The target was 4a-hydroxytetrahydrobiopterin dehydratase from Galdieria.

Target sequence: MQVVRLETAQCQPCYSKTEVLTIHKIEEYLTQIPGWQLDTSKQDSPRLRRTFTGKDFNHCVDMVCKIRNVAQKENHHPEIHLTSFNRLEVVIQTFAVNNLTINDFILAAKITTCLST

Starting binder: DPYLPANDHMVIRFEDDEDDDGKEVMIVHLYLGRGEDDLEALYEYVVTIPADPDAEEQADAELRDAIRDFALKWAELQ

Folding the sequences together gives this model.
Amino acid sequence: MQVVRLETAQCQPCYSKTEVLTIHKIEEYLTQIPGWQLDTSKQDSPRLRRTFTGKDFNHCVDMVCKIRNVAQKENHHPEIHLTSFNRLEVVIQTFAVNNLTINDFILAAKITTCLST
Amino acid sequence: DPYLPANDHMVIRFEDDEDDDGKEVMIVHLYLGRGEDDLEALYEYVVTIPADPDAEEQADAELRDAIRDFALKWAELQ
Repeated sequence: MQVVRLETAQCQPCYSKTEVLTIHKIEEYLTQIPGWQLDTSKQDSPRLRRTFTGKDFNHCVDMVCKIRNVAQKENHHPEIHLTSFNRLEVVIQTFAVNNLTINDFILAAKITTCLST
Repeated sequence: DPYLPANDHMVIRFEDDEDDDGKEVMIVHLYLGRGEDDLEALYEYVVTIPADPDAEEQADAELRDAIRDFALKWAELQ
């Protein structure tokens, strides 16, 4: 039995669809990232989503900068949506395979930590 | 909430690259979008910022400036 602790793991390059996670693994990793939701609204293209609320636009910009730093260190990048002047939504997927890999969950965990501190 | 503010929003995407000297950079794509995830970009702004770990402060400053400049242009397009 092996338990991956997402917060301490490191993203690795992904070039193959063999790294696409099964639904059972997705459900397992979701328990480590409370607050993130699995979005299956686009067929065959699942993503992770979470919305963060800032105090104002400048606070949201600060959060974008923190997320960029985490993403650069992991060499894995999210998509970010700024709406309503104080809402920041993070969307994560492994673009190369149009699906979810463990990297998406590692990134989600680290983003949560960096925005919590 | 079924009555969120207008669906106009900024979408930010990142891409790794290298400059002419072989130093790592990050290309930041800023889109003005409308509607759902399959948005047609109404306006796109692209900037290149340093990705060197030692340039974190500069990268943050350049990213802040790019986002603010884009938001100002978005306000002008309204």

All structures and binding outcomes here were computed rather than measured, and may be mistaken.

Trial 1 applied I12V, P53Q and L63F to the starting binder, the first incumbent, and was predicted to disfavor binding strongly. In the binder's first strand, V12 kept the backbone hydrogen bond to target I80 and packed against it, but lost I12's contacts with target V64 and L82. F63, in the binder's helix, reached target V64, while loop residue Q53 made no lasting contact. The shorter side chain at 12 may have left a gap.

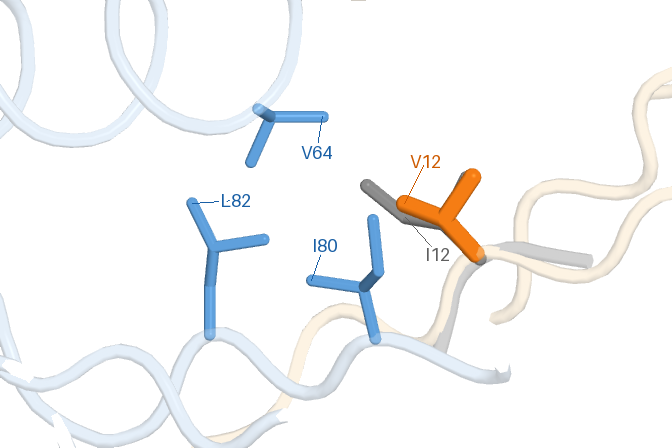
I12V beside target V64, I80 and L82, with the old side chain gray, the new one orange and target residues blue. Only one of the repeated predictions is pictured each time, with dashes for its possible hydrogen bonds; the discussion ignores those that don't recur across predictions.

In trial 2, the binder bearing A51H, P53Y and I67Y was expected to stick to the target worse than the incumbent. Helix residue I67 had rested against target F57, V61 and V64, and the tyrosine lost F57, suggesting a poor fit for a large ring. H51 kept the backbone hydrogen bond to target Q72, Y53 found no steady partner, and binder D60 lost its salt bridge to target R68.

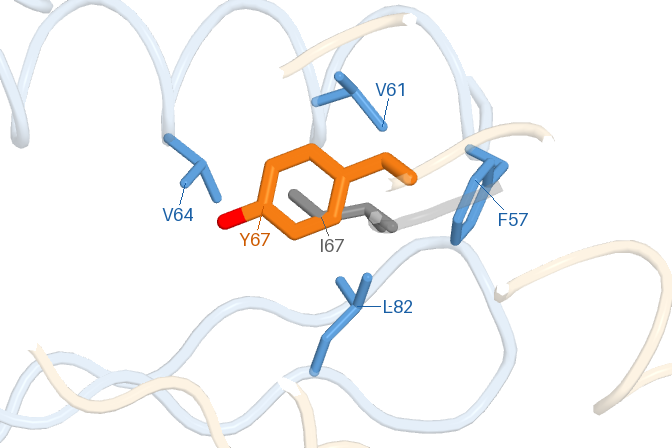
I67Y with target F57, V61, V64 and L82.

Trial 3 combined I12N, I49K and I67T, and the predicted consequence for complex formation was a large loss. The binder could not be placed reliably, so its new contacts were unknown. I12 and I67 had both packed on the hydrophobic patch around target V64, which polar side chains would probably cover poorly.

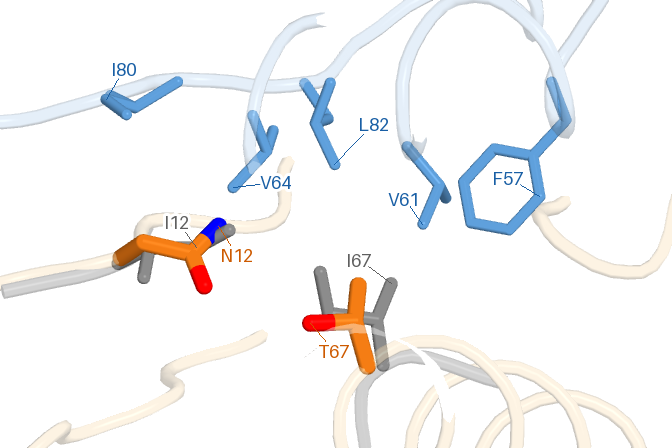
I12N and I67T with target F57, V61, V64, I80 and L82.

Applied to the incumbent in trial 4, M10V, R13Y and A51L were roughly binding-neutral in the prediction. V10 stopped packing on target L82 but kept the backbone hydrogen bond to it. Y13 gave up the salt bridge to target E79, and L51 the hydrogen bond to target Q72. None of these lost contacts appeared essential.

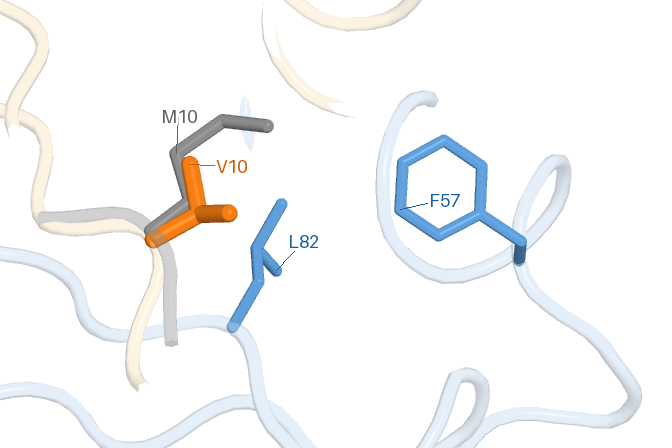
M10V with target F57 and L82.

With L4I, R13I and F14Y, the trial 5 binder was modelled to stick about as well as the incumbent. The salt bridge to target E79 went again, and Y14 stayed on target R68 and H77 but left I80. Loop position 4, previously without a steady partner, now lay against target F57, L82 and T83, which may have offset those losses.

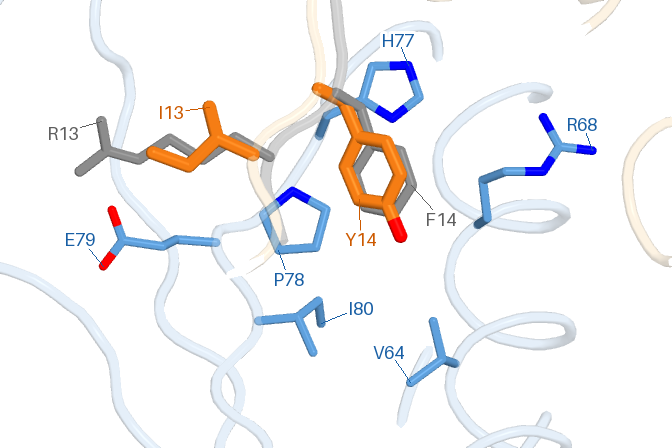
F14Y and R13I with target R68, H77, E79 and I80.

For R13L, D38Y and L63R in trial 6, the computed effect on complex formation was a large loss. L63 had packed on target C65 and R68, whereas R63 brought a positive charge close to that arginine, and the binder shifted on the target. Repulsion was a plausible cause, although the other two substitutions also removed salt bridges to target E79 and K42.

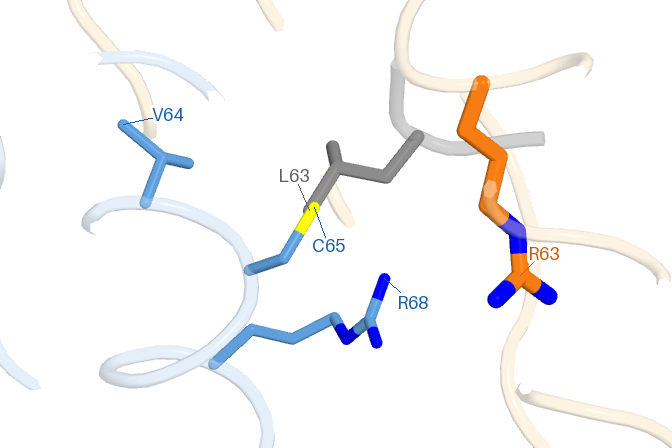
L63R with target V64, C65 and R68.

In trial 7, I12T, M26Q and R64H were predicted to disfavor binding strongly. T12 held its backbone hydrogen bond but lost its hydrophobic packing. Q26, in the second strand, exchanged packing for hydrogen bonds to target R68, Q72 and H77. In the helix, H64 kept only target V61, losing C65 and the salt bridge to D62. The new polar contacts apparently could not replace what was removed.

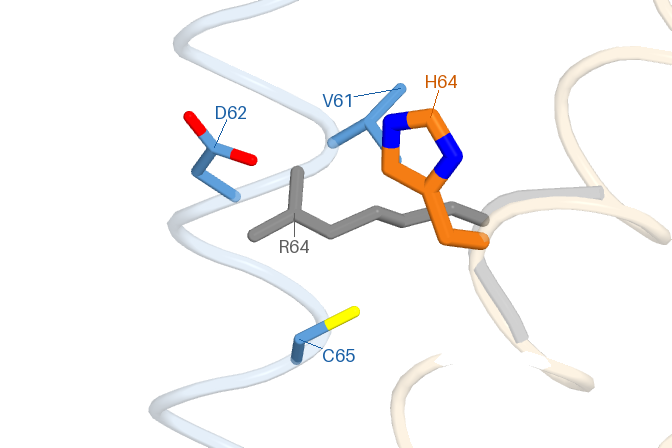
R64H with target V61, D62 and C65.

The trial 8 binder, bearing L4F, M26K and L63K, was expected to stick far worse than the incumbent. F4 gained contacts with target F57 and F85, but K26 only grazed the target and K63 lost target C65. Both lysines replaced nonpolar side chains beside target R68, so charge repulsion and poorer packing probably outweighed anything the loop added.

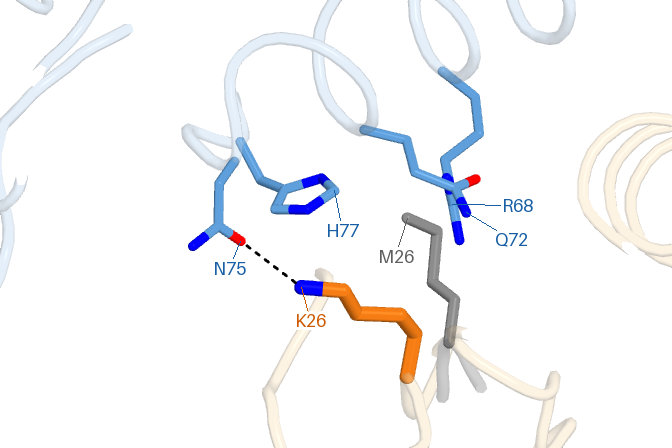
M26K with target R68, Q72, N75 and H77.

Trial 9 brought F14V, P53L and E56V, and with them a large predicted loss in complex formation. The F14 ring had spanned target R68, H77 and I80, while valine reached only H77. L53 packed on target Q72, and V56 lost the hydrogen bond to target N69. Reduced bulk at 14 was a likely cause, though it was not tested alone.

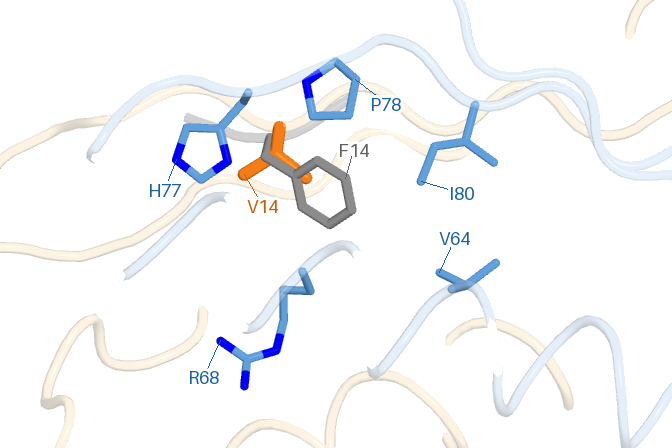
F14V with target R68, H77 and I80.

Applied in trial 10, D16E, D38G and I49V were computed to be about binding-neutral. E16 preserved the hydrogen bond and packing with target H77, and V49, like the isoleucine before it, only brushed target R68. G38 dropped the salt bridge to target K42, suggesting that this loop contact mattered little.

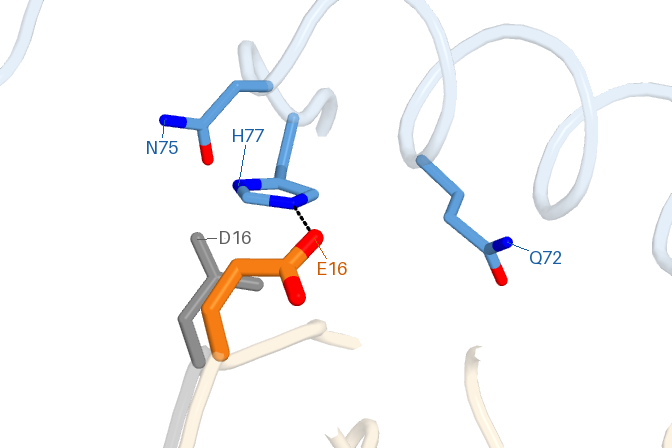
D16E with target Q72, N75 and H77.

Carrying D16H, I49F and L63R, the trial 11 binder was predicted to hold the target far more weakly than the incumbent. No dependable arrangement of the complex emerged, so contacts could not explain the result. It shared L63R with trial 6, consistent with a penalty for positive charge near target R68.

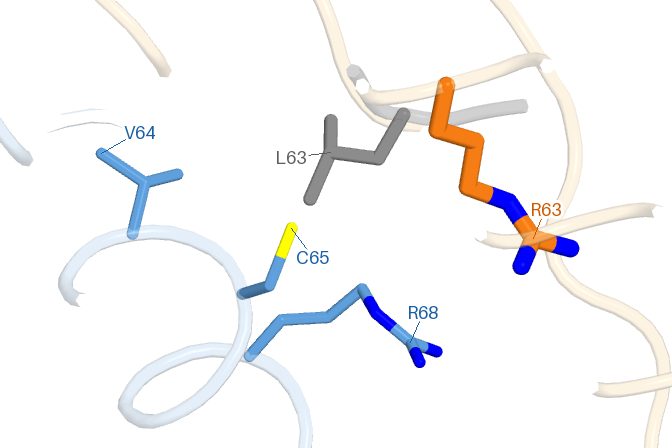
L63R shown against target V64, C65 and R68.

The modelled consequence of M10F, D52I and R64E in trial 12 was a loss in complex formation. F10 kept both methionine contacts with target L82, and position 52 stayed at the fringe. E64 lost the salt bridge to target D62 and the packing on target C65. Placing an acid near that aspartate seemed the likeliest cost.

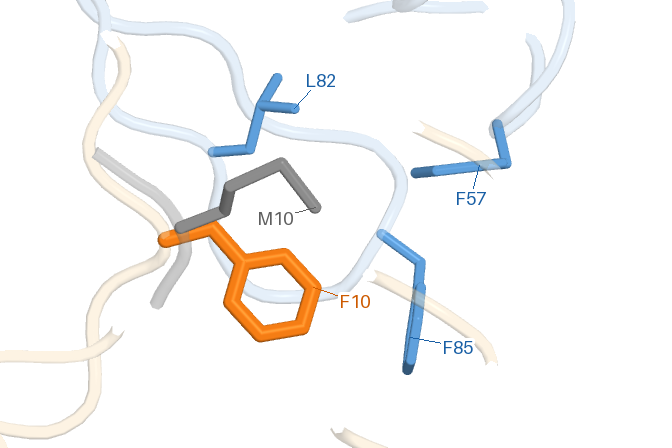
M10F with target F57, L82 and F85.

In trial 13, R13I, F14H and R64K were predicted to leave binding about unchanged. Unlike histidine or glutamate, K64 reproduced the arginine's contacts, including the salt bridge to target D62, which pointed to a need for a long, positive side chain. H14 kept a ring against target R68 and H77, and I13 still touched target E79 without pairing with its charge.

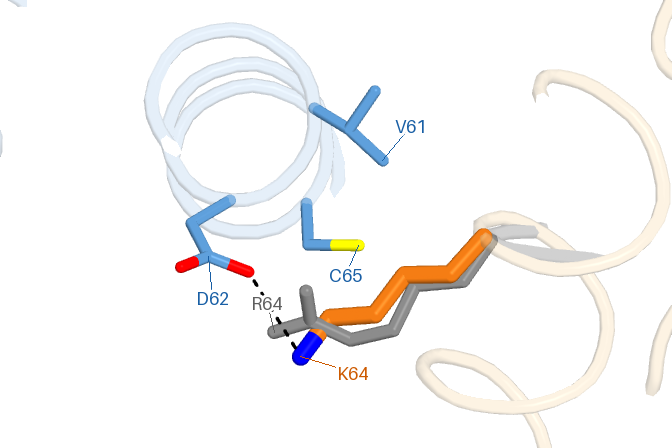
R64K with target V61, D62 and C65.

The binder bearing F14M, M26I and L63F in trial 14 was expected to stick worse than the incumbent, which was still the starting design. M14 lost target I80, and the β-branched I26 no longer packed on target R68. As in trial 1, F63 reached target V64 while binder position 12 lost it, so the ring may have crowded its neighbor.

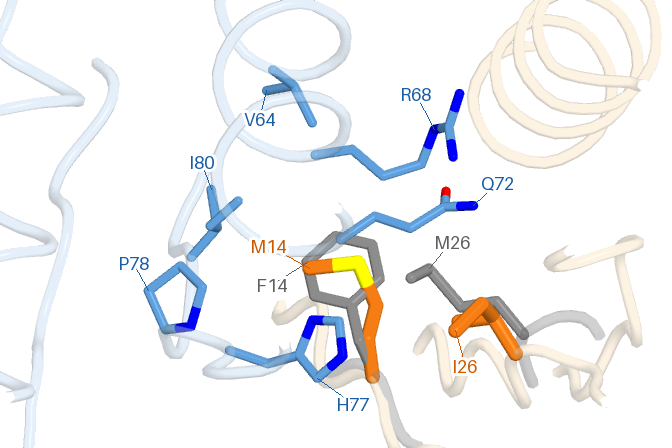
F14M and M26I with target R68, Q72, H77 and I80.

Trial 15 introduced L4M, P5R and M26L, and the predicted consequence for complex formation was a gain. M4 settled against target F57, L82 and F85, and binder D1 also met F85, while R5 stayed marginal. L26 kept target R68 and traded Q72 for H77. Better coverage of the hydrophobic patch may have helped, but no substitution was isolated. All three were carried forward in the new incumbent.

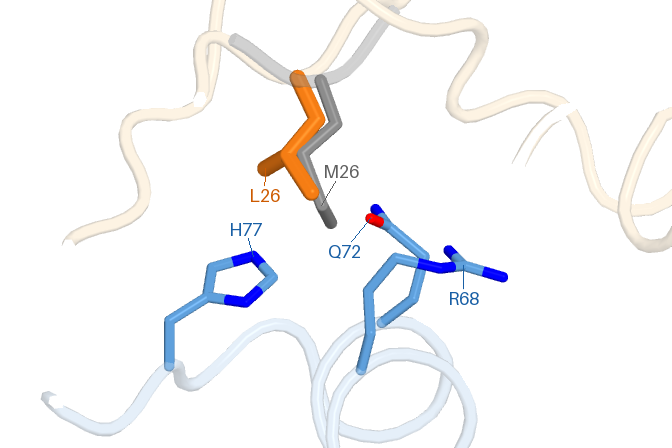
M26L with target R68, Q72 and H77.

Applied to that incumbent in trial 16, D16P, E56V and F70S were predicted to favor binding, and all were kept. P16 and V56 packed on target H77 and N69, respectively, where the acids had made hydrogen bonds, and S70 had no stable contact. Binder F14 regained the contact with target R68 lost in trial 15, and L63 added target V64. Nonpolar side chains may have been cheaper to bury than the acids. The presence of E56V here also made it a less likely culprit in trial 9.

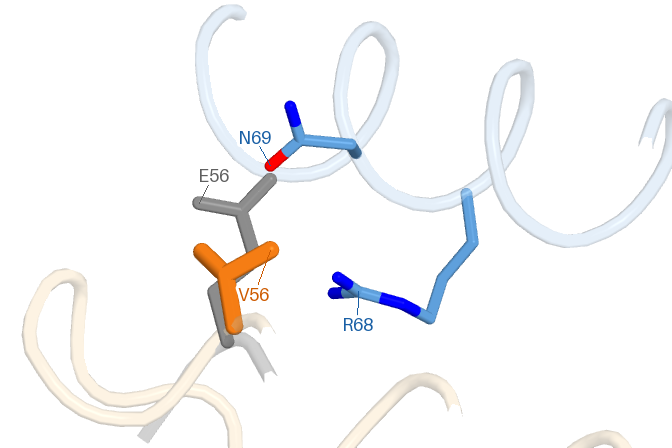
E56V with target R68 and N69.

The best design overall carried L4M, P5R, D16P, M26L, E56V and F70S. It was predicted to bind far better than the start, with a confidently modelled interface.

Final binder: DPYMRANDHMVIRFEPDEDDDGKEVLIVHLYLGRGEDDLEALYEYVVTIPADPDAVEQADAELRDAIRDSALKWAELQ

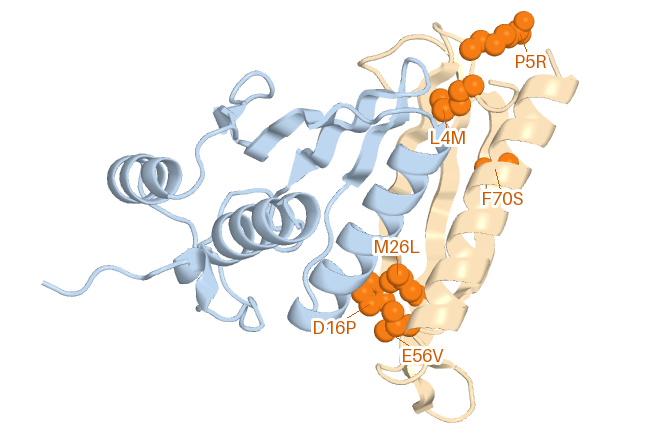
The whole final complex, with the target pale blue, the binder pale orange and side chains that differ from the start as orange spheres.

The predictions favored a binder that paired its first strand with the target's, through backbone hydrogen bonds from positions 10 and 12 to target L82 and I80, and laid its helix along target F57 to N69. Since substitutions came in groups, the preferences at each position were inferred. The hydrophobic center suited isoleucine at binder 12 and 67, leucine at 63 and an aromatic ring at 14. Around it, the best design had methionine at 4 on target F57, L82 and F85, leucine at 26 on target R68 and H77, and small nonpolar residues at 16 and 56. It also kept arginine at 64 opposite target D62, where lysine seemed to serve too, and aspartate at 60 opposite target R68. Binder positions 10, 13 and 38 appeared more tolerant. The predictions argued against smaller or polar side chains at 12, valine at 14, tyrosine or threonine at 67, phenylalanine at 63, loss of the positive charge at 64, and positive charge at 26 or 63 beside target R68.